Engineer: The target is 6,7-dimethyl-8-ribityllumazine synthase from the Terrabacteria group.

Target sequence: MRQIQGVIDGRGLKVCLVASRFNETIVKQLVEGASRGFRQHGVSDEDTELIWVPGAFEIATAVSARLERGGVNALVALGAVIRGETPHFEYVAQGVASGLAELGVRHQVAIGFGVLTVNTVEQAAERAGGKLGNKGLEAACAALELASVLRSIREGSCEALTEPGRGMAIFDRPRNSR

Starting minibinder: SEPLTFAQFGILIALFDDAHEMLKQGHSNEELLALFDARTAGFSDEQREQALAPYRRFIREYREKHGQ

In silico complex, binder last:
């Protein structure tokens, strides 16, 4: 069967991080992970933009505005939504996920999803550079890979990269497997 | 159709926050339901029904926790 597969390659790409200030200590760690993921895969610092918004629900609005300007190949949403006293956090989490999904489909653009939805600050820390890795790094790598897939779809690229003759052309994945 | 929109998630976020504050201030169920009706006036009947059950459950659970 014919296959299109992406690569994690940020060379020549312009990228944007949109980060929620709420739970800022955690989110700064997600930004560090995403920035590191971009740098490790060839995105230069001058091609990386960081936008801070008040809370996770505001991320989608800022992404929408940034996409209207153009000139961005991939974005990453970064935030931490931690359970509180009300159902508020569930609607924030659903709203940001729904808004970003709609924008990604409408603009046909890679939007990495690095918004944590957890019950405790400790759970957030574990996924923001702790023992469970860094979700910001994972989201950045996923955004680069999807951007590659989207480019191949638009160009009508064939499955030559998946042909058996490529041998052990296995990408070294980040050591963080999850 | 039936799913909530992004704008409607925003309305519900604010609604639950305001309802929580009203509960702390001792407002009645009638006042809380009036707030619900006012904020969801633009929702379809199906969307209002989907949101109403969680809203009533939140009020009930709050009052049980606080002996009200």
């Amino acid at each position: 069967m014919r296959q299109i597969q992406g690569v994690i390659d940020g060379r020549g790409l312009k990228v944007c991080l949109v980060a929620s200030r709420f739970n800022e200590t955690i989110v700064k760690q997600l930004v560090e992970g995403a920035s590191r993921g971009f740098r490790q895969h060839g995105v230069s610092d001058e091609d990386t933009e960081l936008i801070w918004v008040p809370g996770a629900f505001e991320i989608a609005t800022a992404v929408s505005a940034r996409l209207e300007r153009g000139g961005v190949n991939a974005l990453v949403a970064l935030g931490a939504v931690i359970r509180g006293e009300t159902p508020h956090f569930e609607y924030v989490a659903q709203g940001v996920a729904s808004g970003l999904a709609e924008l990604g489909v409408r603009h046909q653009v890679a939007i990495g999803f690095g918004v944590l939805t957890v019950n405790t600050v400790e759970q957030a820390a574990e996924r923001a550079g702790g023992k469970l890795g860094n979700k910001g790094l994972e989201a950045a790598c996923a955004a680069l890979e999807l951007a590659s897939v989207l480019r191949s779809i638009r160009e009508g690229s064939c499955e030559a990269l998946t042909e058996p003759g490529r041998g052990m052309a296995i990408f070294d994945r980040p050591r963080n497997s999850r | 159709s039936e799913p909530l929109t992004f704008a409607q998630f925003g309305i519900l976020i604010a609604l639950f926050d305001d309802a929580h504050e009203m509960l702390k201030q001792g407002h009645s169920n009638e006042e809380l339901l009036a707030l619900f009706d006012a904020r969801t006036a633009g929702f379809s009947d199906e969307q209002r029904e989907q949101a109403l059950a969680p809203y009533r459950r939140f009020i009930r659970e709050y009052r049980e926790k606080h002996g009200q």

Analyst: All structures and effects on binding here are a model's predictions, not measurements.

Engineer: What does the binder edit F6Y do in the first round?

Analyst: Predicted binding is essentially unchanged, so the starting design remains the parent. In the binder's first helix, F6 rests against target F57, A60 and G95. Tyrosine keeps those contacts and adds a hydrogen bond to the backbone of F57, with no evident benefit.

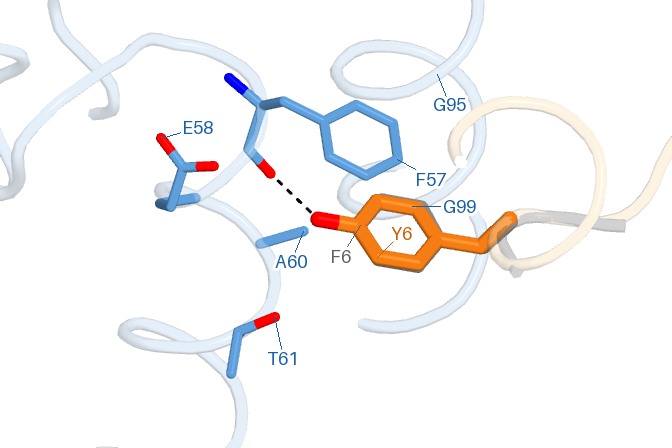
F6Y, with the old side chain gray, the new one orange, and target residues including F57, A60 and G95 blue. Each close-up shows one of several predicted models, with close polar atoms joined by dashes; the description keeps to bonds found in a majority of the models.

Engineer: How about F6P+F16M?

Analyst: The pair is predicted to diminish binding sharply. In the parent, F6 covers the target's F57 patch and F16 meets target P87 and Y91, but the variant cannot be placed reliably. Both rings are gone and proline may disturb the helix, so either edit could be responsible.

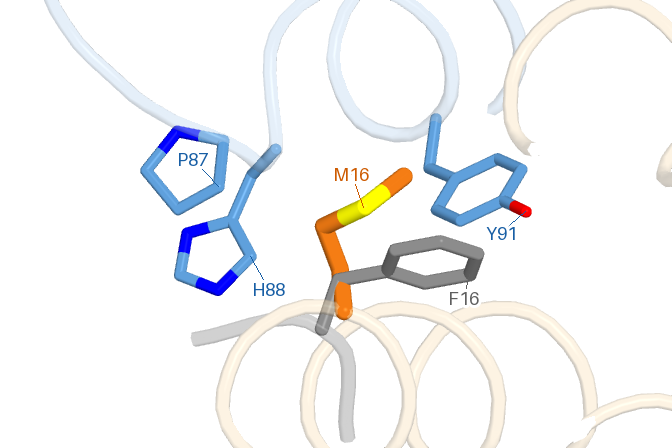
F16M beside target P87, H88 and Y91.

Engineer: And F9N+F58M?

Analyst: This is predicted to diminish binding. Binder F9 lies against target F57, Y91, Q94 and G95, while F58, in the binder's third helix, touches target T86 and P87. The new contacts are uncertain, though losing aromatic surface at either site is a plausible cost.

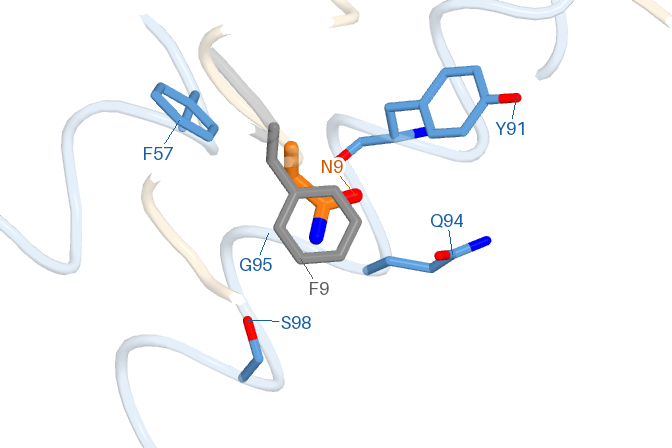
F9N with target F57, Y91, Q94 and G95.

Engineer: What happens with F6V+D17Y?

Analyst: Predicted binding is greatly diminished, and no dependable bound arrangement emerges. Valine offers less surface than the binder's F6 ring, and bulky tyrosine replaces an aspartate that hydrogen-bonds to target H88. Their effects can't be separated.

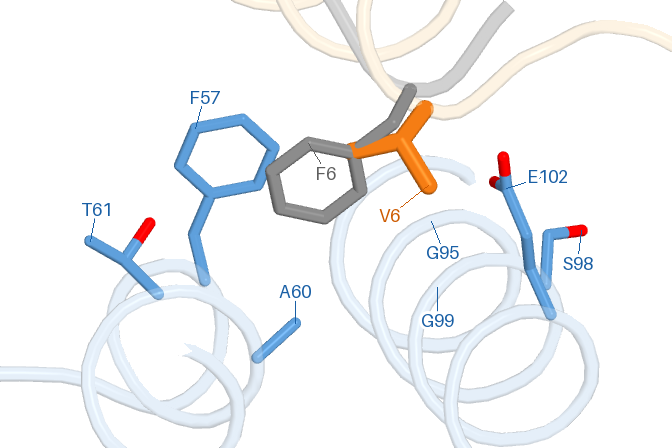
F6V near target F57, A60 and G95.

Engineer: What about F6G+D17N at the same positions?

Analyst: These too are predicted to diminish binding severely, leaving the binder's placement unclear. Asparagine could in principle still bond to target H88, but glycine has no side chain to cover target F57 and A60. That suggests the missing ring matters, without isolating it.

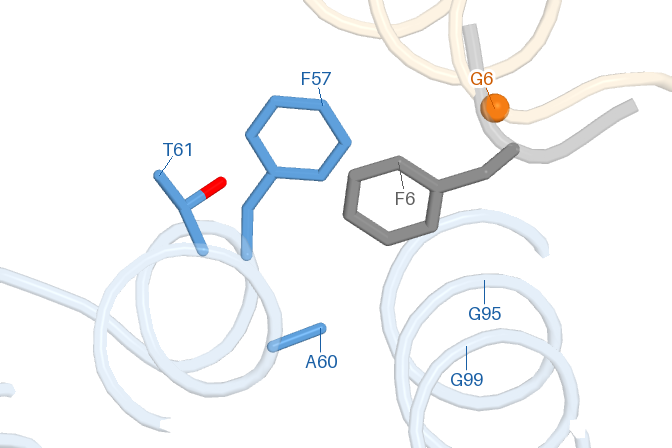
F6G facing target F57, A60 and G95.

Engineer: How does F9W+L12F fare?

Analyst: It is predicted to diminish binding by a wide margin. Binder F9 and L12 both lean on target Y91 from the first helix. Enlarging both may crowd that tyrosine, though there is no trustworthy complex to confirm it.

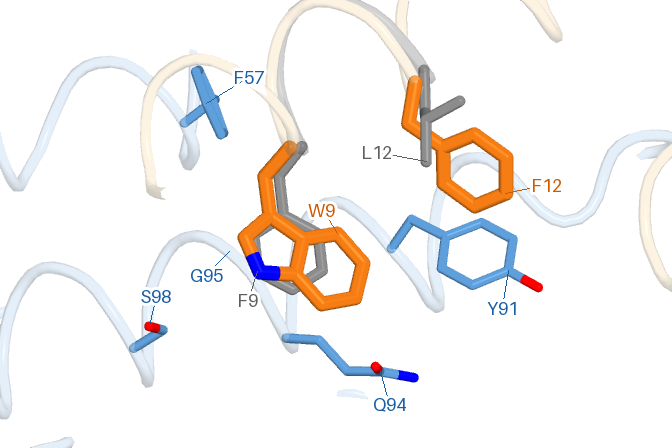
F9W+L12F around target F57, Y91 and Q94.

Engineer: What does I13A do?

Analyst: It is predicted to boost binding, and this design becomes the parent. In the first helix, I13 touches target F57, H88, Y91 and V92. Alanine keeps only H88, now with a backbone hydrogen bond, and binder D17 gains a hydrogen bond to target T86. The smaller side chain may let the helix settle where these polar groups can pair.

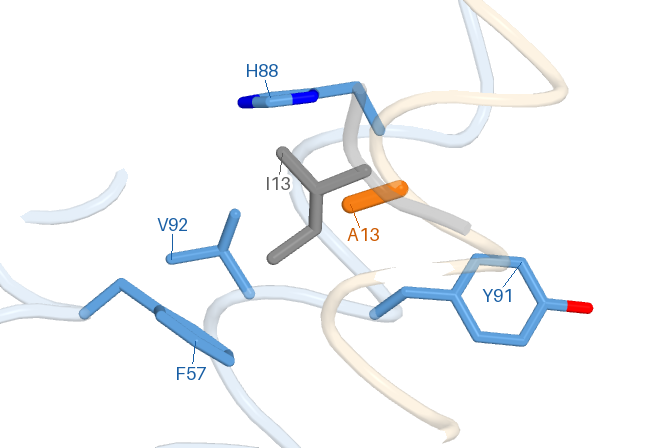
I13A among target F57, H88, Y91 and V92.

Engineer: With A13 carried forward, what about F9Q?

Analyst: Binding is predicted to diminish steeply. In this parent, F9 contacts target Y91, Q94 and G95, while glutamine's contacts can't be assigned with confidence. A flexible amide is probably a poor substitute for a flat ring over the surface that a glycine leaves open.

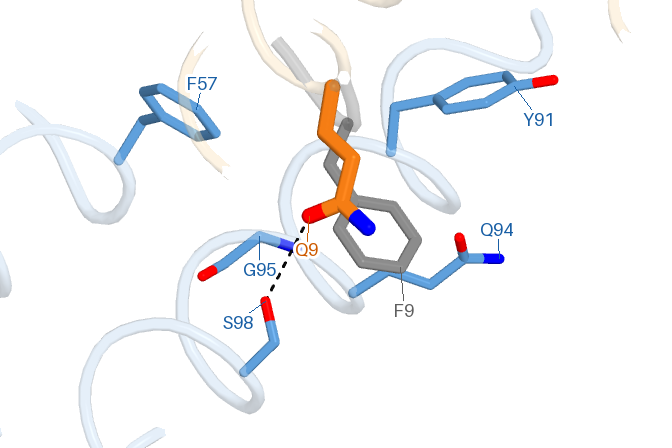
F9Q alongside target Y91, Q94 and G95.

Engineer: And F6K+F58Y?

Analyst: Together they are predicted to diminish binding heavily, with no reliable placement. The parent's F6 sits against target F57, A60, G95 and G99, a nonpolar patch unlikely to welcome a charge. The hydroxyl added to binder F58, near target T86 and P87, could also contribute.

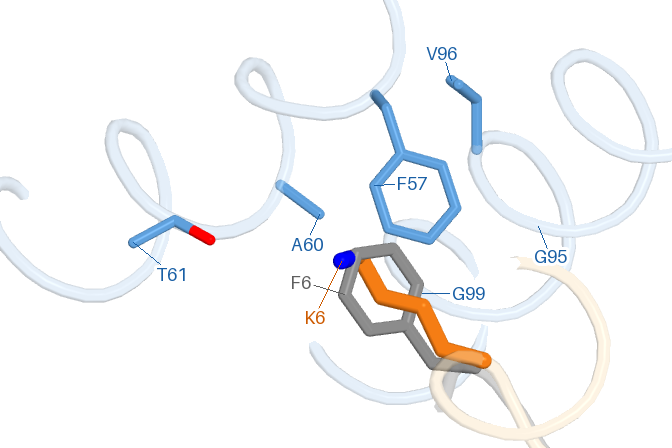
F6K with target F57, A60, G95 and G99.

Engineer: What comes of L4Y+P54H?

Analyst: This pair is predicted to boost binding, and both edits join A13 in the parent. Binder L4, in a loop, has no lasting target contact, whereas Y4 reaches target Y91. In the third helix, P54 only grazes Y91, but H54 hydrogen-bonds to it and rests against both it and target P87. Enclosing Y91 more fully may explain the gain, though neither edit can take sole credit.

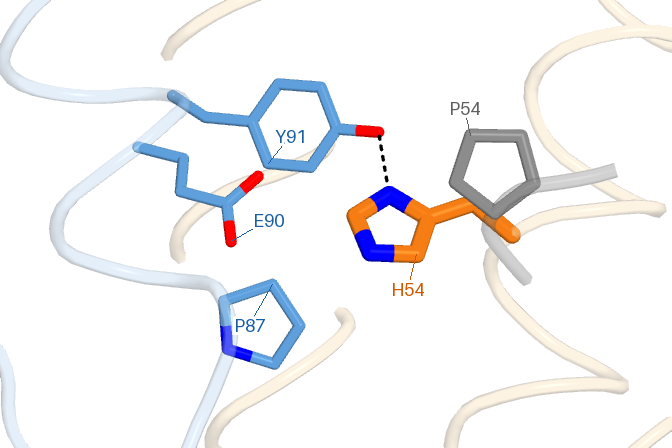
P54H beside target P87, E90 and Y91.

Engineer: How does A13I+D17T compare with that parent?

Analyst: It is predicted to diminish binding markedly. Isoleucine recovers its broad contacts but loses the backbone bond to target H88, and T17 bonds to H88 but not target T86. Binder H20 also leaves target E85 and T86, and binder F58 leaves T86. The pair seems to loosen the hold on that target loop.

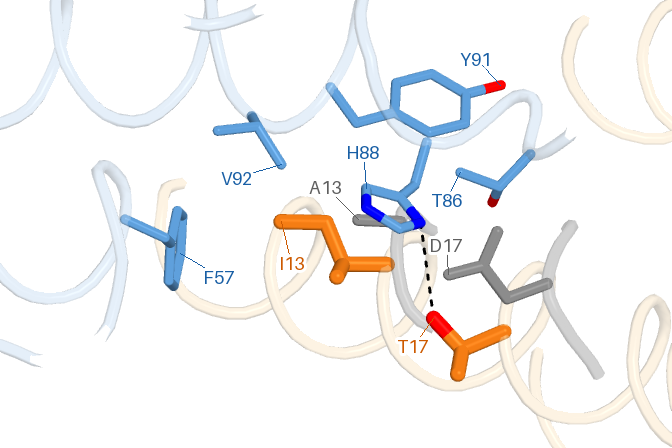
A13I+D17T near target F57, T86, H88 and Y91.

Engineer: What does F9Q do on the current parent?

Analyst: Here it is predicted to diminish binding plainly, though less steeply than before. Q9 hydrogen-bonds to target Q94 and still touches G95, but gives up the ring's contacts with target F57 and Y91. The new bond apparently doesn't repay the lost aromatic packing.

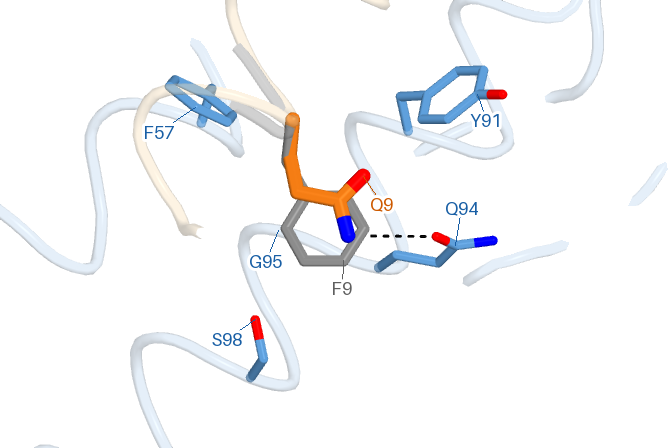
F9Q among target F57, Y91, Q94 and G95.

Engineer: And the round with H20N?

Analyst: Predicted binding holds about level, so the parent keeps H20. Either side chain reaches from the first helix to hydrogen-bond with target E85 and touch T86. Asparagine loses the packing against E85, while binder K24 gains a salt bridge to it, so the changes may offset each other.

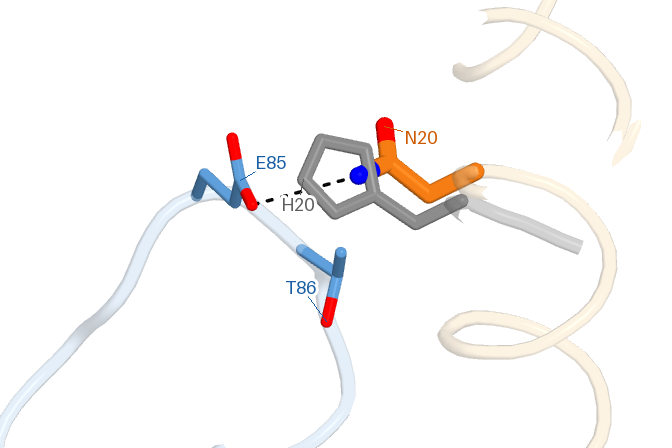
H20N next to target E85 and T86.

Engineer: What about F16W?

Analyst: That edit is predicted to diminish binding drastically. Tryptophan keeps target P87 and Y91 and adds H88, but binder A13 stops nestling against H88 and binder D17 loses its bond to target T86. The larger ring probably gains its contact at its neighbors' expense.

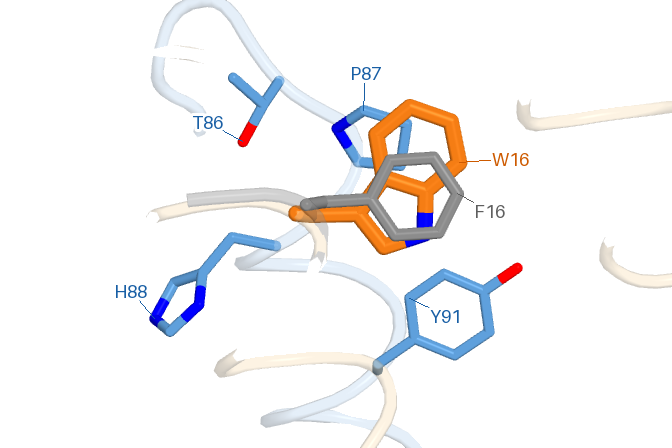
F16W with target T86, P87, H88 and Y91.

Engineer: How does H54V turn out?

Analyst: Valine is predicted to diminish binding. It still touches target P87 but loses histidine's packing and hydrogen bond with target Y91, and binder D17 again lets go of target T86. This suggests that histidine's reach and polar ring contribute in their own right.

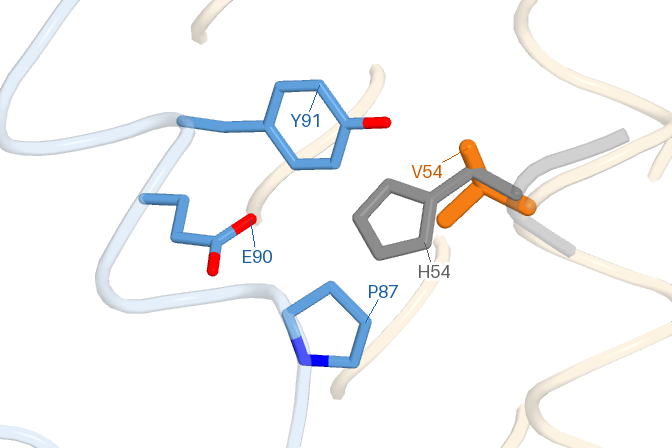
H54V facing target P87, E90 and Y91.

Engineer: Which design is best overall?

Analyst: The one carrying L4Y+I13A+P54H. Together these edits are predicted to boost binding greatly over the start, with moderate confidence in the modelled interface.

Final sequence: SEPYTFAQFGILAALFDDAHEMLKQGHSNEELLALFDARTAGFSDEQREQALAHYRRFIREYREKHGQ

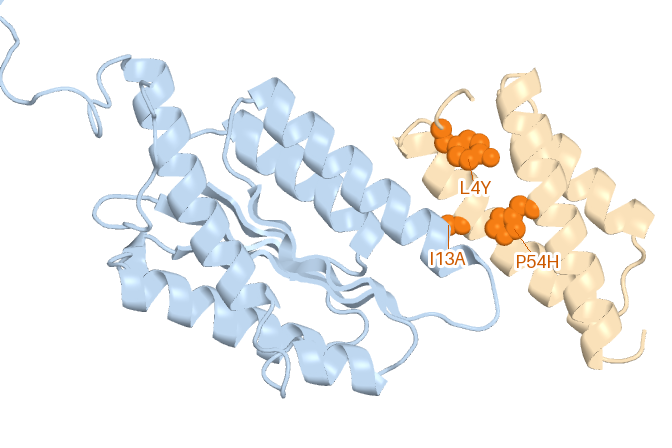
The whole final complex, with the target pale blue, the binder pale orange, and the side chains from L4Y+I13A+P54H as orange spheres.

Engineer: So what does this target want from a binder?

Analyst: The predictions favor aromatic cover over target F57, Y91 and G95, with phenylalanine or tyrosine at binder position 6 and phenylalanine at 9. They also favor surrounding target Y91 and P87, as binder Y4, L12, F16, H54 and F58 do, although Y4, L12 and F58 are never examined alone.

Along target E85, T86 and H88, they favor a close polar fit: a small alanine at binder position 13, aspartate at 17, and a hydrogen-bonding histidine or asparagine at 20. The case for D17 rests on its contacts and on paired edits.

They argue against an amide at binder position 9, tryptophan at 16, valine at 54 and, from paired edits only, removing the ring at 6. Extra contact appears useful only when it preserves the fit around target T86 and H88.